Designing a minibinder against a DUF4259 protein

The target is a DUF4259 domain-containing protein from the Terrabacteria group. Its binding site combines helices, short strands and loops, including a largely hydrophobic C-terminal tail.

Target sequence: MAYEDRTYHGIQGAGDDEEEWQPARLLVEKPEPGPTERRNATVLRELRAKDEDELGGYGWGYNGGGTSRAAAAILADALDLGTPEKAGLSISEWPQDDTLVALREDFCVDFLGQFASEWRLGRAAVLRWARGWYLQRGIAELPEALRELPPLVDLD

Starting binder sequence: MTEEERKKNEKIAEYAKKRIREFMPDLAEAGVYGLTPLRRFVEDVLDDAKKVGVDPEELRKVIKEEFGL

Folding the sequences together gives this model.
Amino acid sequence: MAYEDRTYHGIQGAGDDEEEWQPARLLVEKPEPGPTERRNATVLRELRAKDEDELGGYGWGYNGGGTSRAAAAILADALDLGTPEKAGLSISEWPQDDTLVALREDFCVDFLGQFASEWRLGRAAVLRWARGWYLQRGIAELPEALRELPPLVDLD
Amino acid sequence: MTEEERKKNEKIAEYAKKRIREFMPDLAEAGVYGLTPLRRFVEDVLDDAKKVGVDPEELRKVIKEEFGL
């Protein structure tokens, strides 16, 4: 299904000294059957926003700038907020609209802040979470990507 | 409430519970164990149920009893 067309895969670098440090990676993968057996998933693209390199990269499992940069990149890709030439948005490109900033930061709290070094999260889960986030706040004007989701309840 | 309405409500409640159960492993696989993302997902489910004529507050009670959400 269209909204289930991607899985986000975070790989946080290891090493506790500068010579062995590897930057975290955010991959967008083609979905594979079986949630735990995606070892060789096809990579569609890597999210590497321009200013991310200047600001110290991505991170998760904590509250901080790396987490917010990762959230901006993931959510922009999931919500189709970027341009065709970009793999996500940098945090400096993230819309300054108060609602979208709050969404981004709550994504950090609800997801990225809890993650271990390696994780996968399907786009469908991101979009369903985001739609629920808007609904909880009574915000009627949804981003376009959230208006076209298939119904969760089917009477067939 | 008619028999047909009661049957519809029961069918929708079972479908809603199924959807929540399907969402929980996706979160757990990613390493998410807090209830807040599930509570946001529940609002999405309730909104869809409302669109087909189910009282969202009655369905919320069912979901709270089953999942503690």

The binder has 69 residues, so every residue numbered above 100 here belongs to the target. Two binder helices and their connecting loop cover an aromatic patch (Phe111, Phe115), charged residues (Asp110, Arg128, Arg131) and the tail (Leu152 to Leu155). All structures and binding outcomes come from a predictive model, not from measurement. Each step modifies the baseline, meaning the best design so far.

Step 1 combines A30I, F41Y, D44L and A49V, and predicted binding is greatly reduced. In the baseline, Ala30 rests against Phe115 and Leu121, Phe41 meets Arg128 and Leu152, and Asp44 forms salt bridges with Arg128 and Arg131. The variant cannot be placed reliably, so crowding and lost charge pairing are only possible explanations.

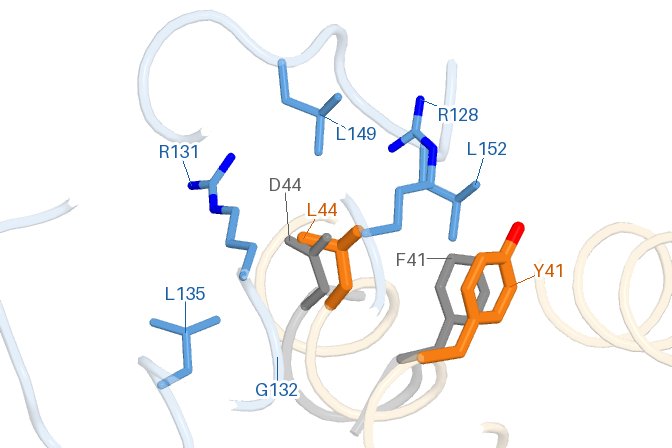
D44L and F41Y, with old side chains gray, new ones orange, and target residues including Arg128, Arg131 and Leu152 blue. In every panel, a dashed line is a polar contact in that particular model; the description keeps to bonds found in a majority of the models.

Step 2, A30V with F41L, is strongly disfavored by the calculation. Again no dependable complex emerges. Branched valine may fit poorly against Phe115 and Leu121, or leucine may fail to replace the broad ring of Phe41.

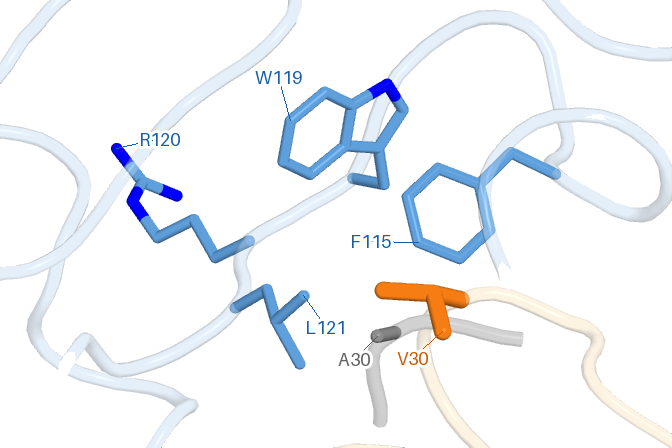
A30V beside target Phe115 and Leu121.

Step 3 makes I12V and D44H, and predicted binding is greatly improved. In the first helix, Val12 keeps isoleucine's contacts with Val153 and Leu155, while nearby Tyr15 gains a hydrogen bond to the Asp154 backbone. In the second, His44 gives up aspartate's salt bridges but hydrogen-bonds to Arg128 and lies against both arginines and Leu152. Its ring may suit this partly charged, partly greasy surface, though neither substitution is tested alone. Both enter the baseline.

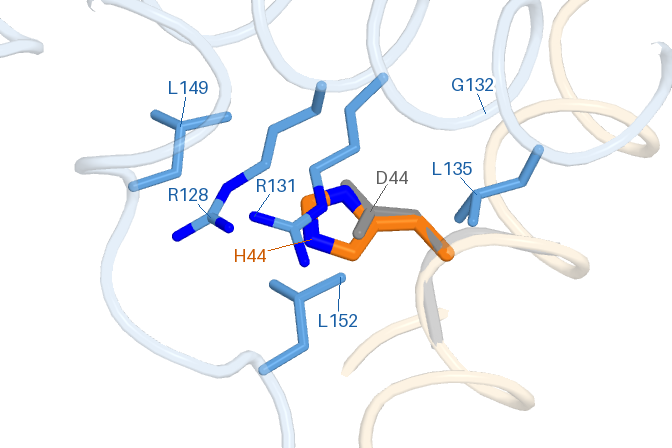
D44H among target Arg128, Arg131 and Leu152.

In step 4, R19M and D47E are predicted to impair binding severely. Met19 still touches Leu152 but cannot make arginine's hydrogen bond to its backbone, and the Tyr15 bond also disappears. Glu47 preserves aspartate's salt bridge to Arg131 and contact with Leu135, so the trouble may be a looser hold on the tail in this combination. Neither is kept.

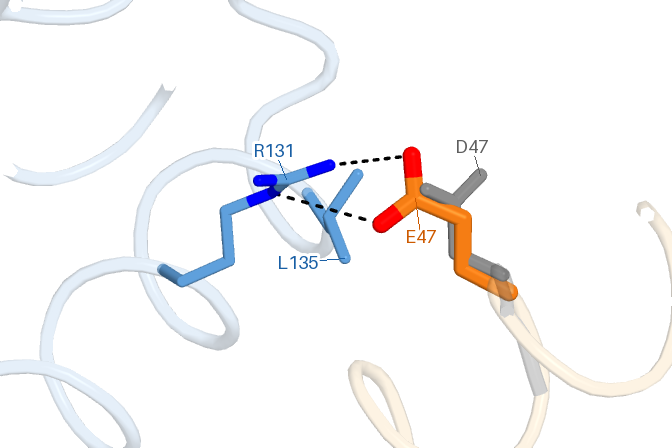
D47E beside target Arg131 and Leu135.

Step 5 pairs D47E with D48Q, and predicted binding falls sharply. Gln48 retains the hydrogen bond to the Leu152 backbone but shifts its packing from Pro151 to Leu152, and His44 loses its bond to Arg128. Removing a negative charge near the target's arginines may be costly.

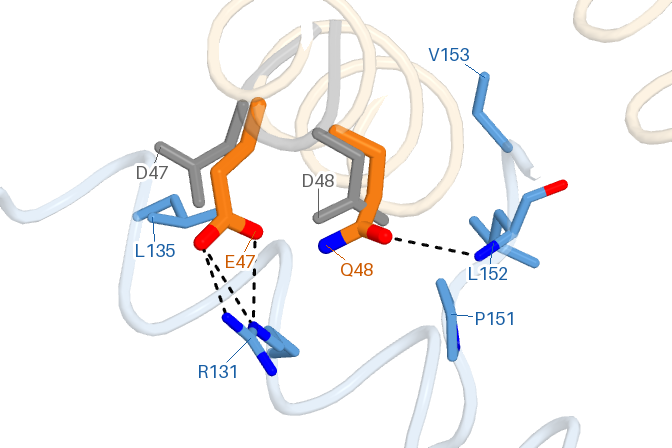
D48Q and D47E with target Arg131, Pro151 and Leu152.

Step 6 introduces F23L, A30V, E43D and V52K, which the calculation strongly disfavors. The original residues contact Ala125, Phe115, Gln136 and Leu155, respectively. With no trustworthy arrangement to inspect, the cause is uncertain, although position 30 is again enlarged and a charge replaces a hydrophobic tail contact.

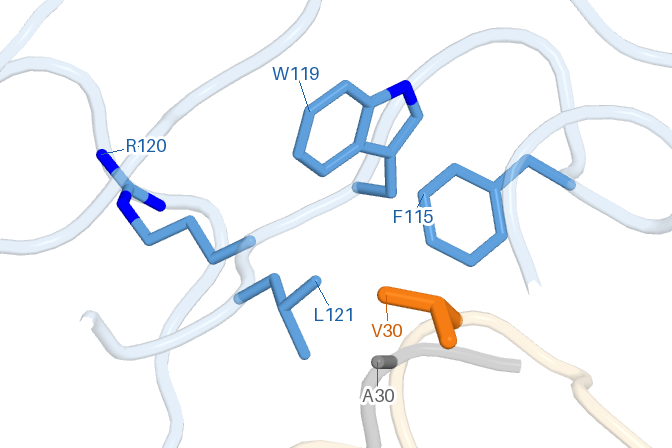
A30V near target Phe115, Trp119 and Leu121.

Step 7 tries V12A, Y15K, R40N and H44D, and predicted binding is much reduced. Asn40 still meets Trp129 and Trp133 but loses arginine's salt bridges to Asp106 and Asp110 and its hydrogen bond to Gln136. Ala12 only grazes the tail, Lys15 keeps the Asp154 bond, and Asp44 recovers its salt bridges. Lost reach and charge at position 40 plausibly contribute.

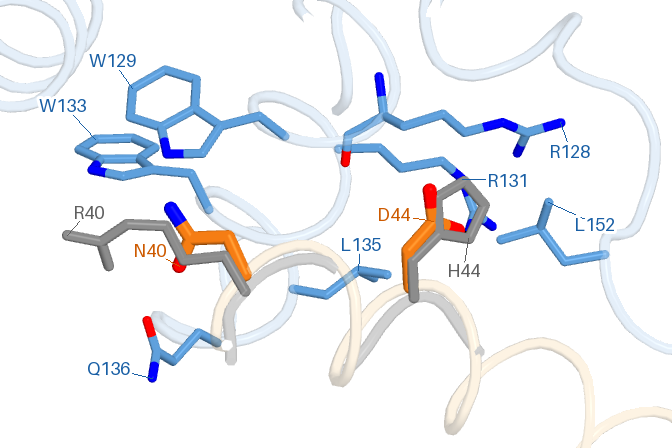
R40N and H44D with target Arg128, Trp129, Arg131 and Gln136.

Step 8, L35E with D47E, is predicted to impair binding. Position 35 has no lasting target contact before or after, and Glu47 keeps aspartate's partners. The contacts do not explain this result.

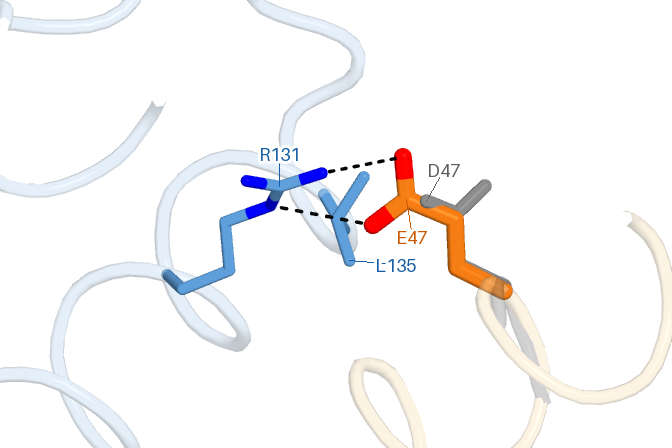
D47E with target Arg131 and Leu135.

With K11R, F23I, P37I and K51R in step 9, predicted binding drops steeply. Positions 11, 23 and 51 keep their neighbors, while Ile37 adds Phe111 and Trp129 to proline's contact with Asp110. Extra contact evidently guarantees nothing; proline's rigid ring may help shape the start of the second helix.

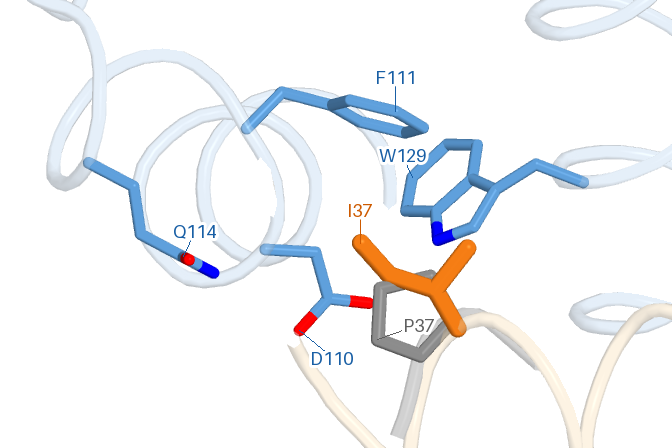
P37I among target Asp110, Phe111 and Trp129.

Step 10 brings K11I, A30L, A49L and K51L, and is heavily disfavored by the calculation. It removes a possible repulsion between Lys51 and Arg131, but also alters the side chain touching Leu155 at position 11 and enlarges both alanines. No reliable complex is available to separate these effects.

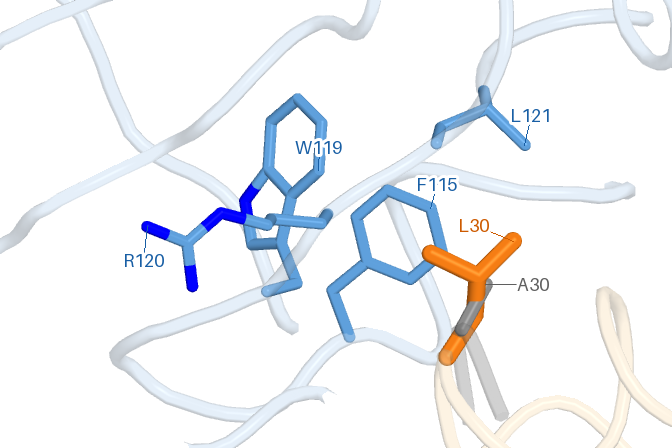
A30L beside target Phe115 and Leu121.

In step 11, V12M, G31P, R40W and V45I greatly reduce predicted binding. The binder's placement is again uncertain. Tryptophan cannot reproduce the salt bridges of Arg40, and proline may restrict the loop where Gly31 allows flexibility.

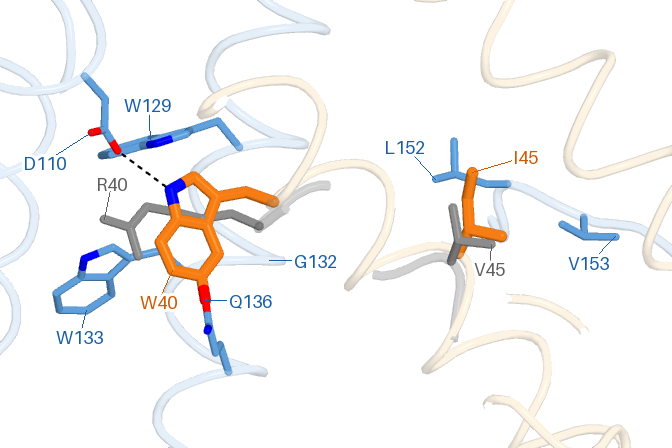
R40W and V45I with target Asp110, Trp129 and Leu152.

Step 12 combines Y15A and D47E, and predicted binding is reduced. Ala15 loses tyrosine's packing and hydrogen bond with Asp154 without finding another steady partner. Since Glu47 maintains the existing contacts, that loss is the more visible explanation.

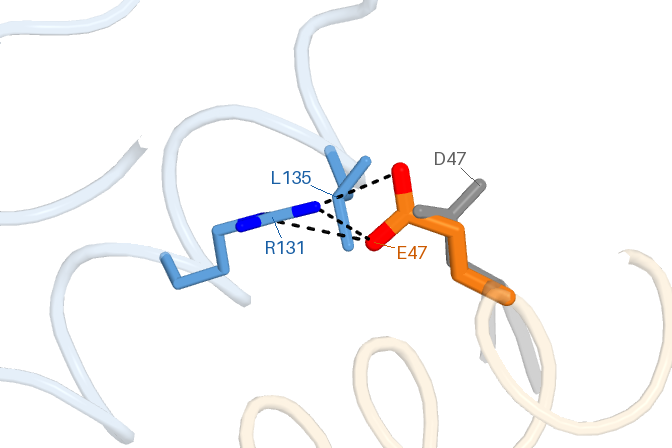
D47E near target Arg131 and Leu135.

Step 13 makes K11H, E29R, F41H and A49V, a set the calculation disfavors. His41 keeps phenylalanine's contacts with Arg128 and Leu152, and positions 29 and 49 remain peripheral. However, His11 only brushes the tail, Val12 leaves Leu155 and Tyr15 loses its hydrogen bond, suggesting poorer support from the first helix.

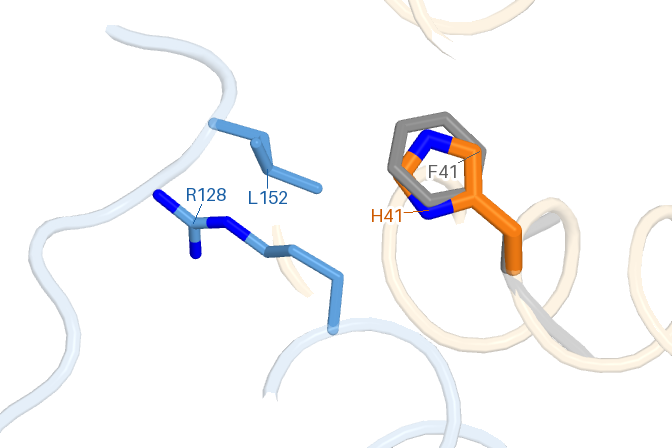
F41H beside target Arg128 and Leu152.

Step 14, with R19K, A30G, V32E and G68K, is predicted to impair binding greatly. Lys19 loses the bond to Leu152, and Gly30 trades its packing for a backbone hydrogen bond with Ala116. In the loop, Glu32 abandons valine's contacts with Phe111 and Phe115, probably because a carboxylate suits that nonpolar patch poorly. Position 68 stays outside the interface.

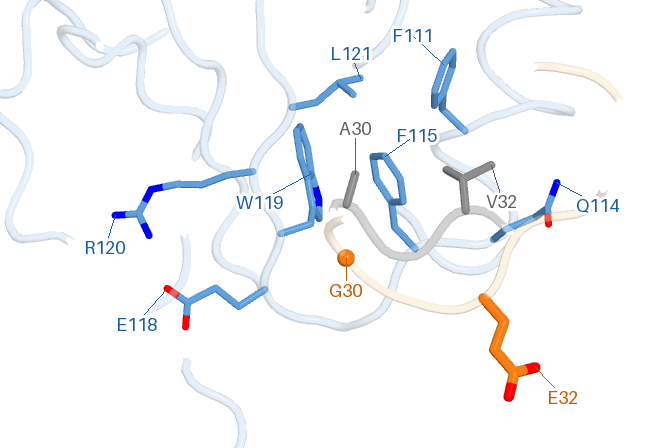
A30G and V32E with target Phe111, Gln114 and Phe115.

Step 15 introduces A30L, Y33R, V45A and A49G, and predicted binding is sharply reduced. Leu30 touches Phe115 and bonds to the Ala116 backbone but loses Leu121, while the Arg33 backbone bonds to Gln114. Ala45 scarcely reaches Leu152, and Lys8, Val12 and Phe23 each lose packing, suggesting a wider shift in fit. The step 3 design remains the baseline.

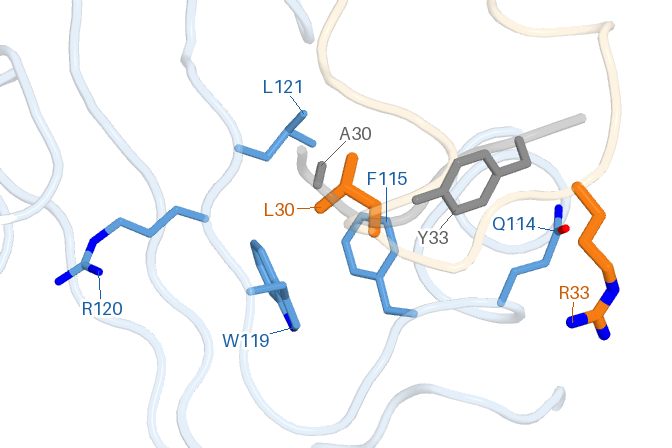
A30L and Y33R with target Gln114, Phe115 and Leu121.

Step 16 combines Y15A, R19M, P25K and D47E, and predicted binding is improved. Positions 15 and 19 give up their hydrogen bonds to the tail, but Ala15 now contacts Leu152 and Met19 lies against both Leu152 and Arg128. Glu47 keeps the Arg131 salt bridge. Elsewhere, Phe23 gains Phe111 as Val32 leaves it, Ala30 bonds to the Ala116 backbone, and Val12 loses its tail contacts.

Y15A, R19M and D47E all appear in earlier disfavored designs. Perhaps a small residue at 15 and a flexible nonpolar one at 19 allow repacking only together. Alternatively, removing Pro25 may relax the first helix, although neither residue there steadily touches the target. These possibilities cannot be separated, and all four substitutions enter the baseline.

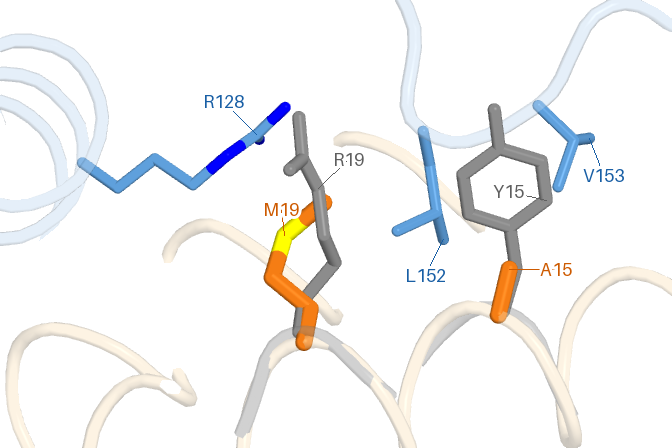
Y15A and R19M near target Arg128, Leu152 and Val153, with the old binder overlaid on the new pose.

Step 17 tries P37N and V52L, which the calculation strongly disfavors. Asn37 retains proline's packing and adds a hydrogen bond to the Asp110 backbone, and Leu52 still meets Leu155. Yet binder Gly34 loses its bond to Gln114, and binder Thr36 leaves Asp110. As in step 9, proline may matter for local shape. Neither substitution is kept.

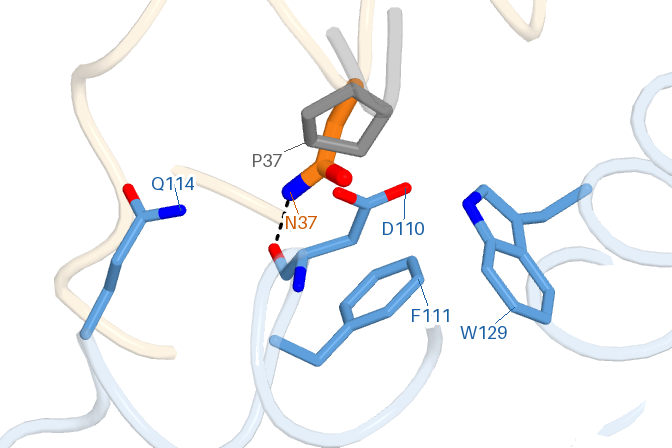
P37N with target Asp110, Phe111 and Gln114.

The best design comes from step 16 and carries I12V, Y15A, R19M, P25K, D44H and D47E. Its interface is modelled with confidence, and its predicted binding is greatly improved over the start.

Final binder sequence: MTEEERKKNEKVAEAAKKMIREFMKDLAEAGVYGLTPLRRFVEHVLEDAKKVGVDPEELRKVIKEEFGL

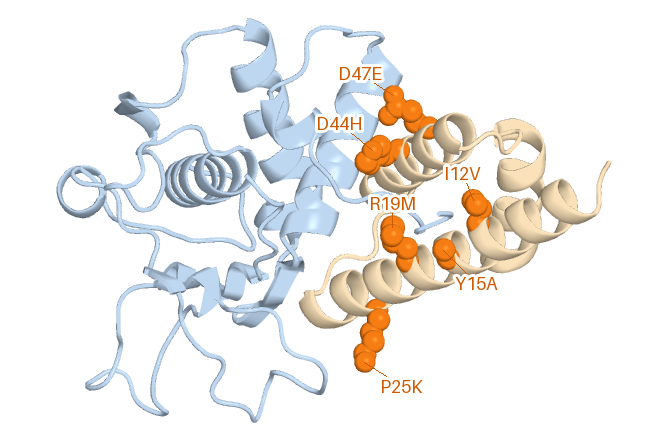
The final complex, with the target pale blue, the binder pale orange and side chains that differ from the start as orange spheres.

Because substitutions always come in groups, the lessons for individual positions are inferences. Against the target's helices, the predictions favor a long cation, Arg40, reaching Asp106 and Asp110; rings at Phe41 and His44 alongside Arg128; and acids at 47 and 48 pairing with Arg131 and Arg128. Around the aromatic patch, they favor hydrophobic Phe23, Leu27 and Val32, a small Ala30, a rigid Pro37 and a loop whose backbone bonds to Gln114. Along the tail, Ala15, Met19, Val45 and Val52 supply nonpolar packing, with Ala15 and Met19 favored only in the combination that includes Lys25 and Glu47.

The predictions disfavor designs that replace Ala30 or Pro37, remove the charge at 40 or 48, or put a charge at 32 or 52. An added contact or hydrogen bond is best judged by what happens to the rest of the interface.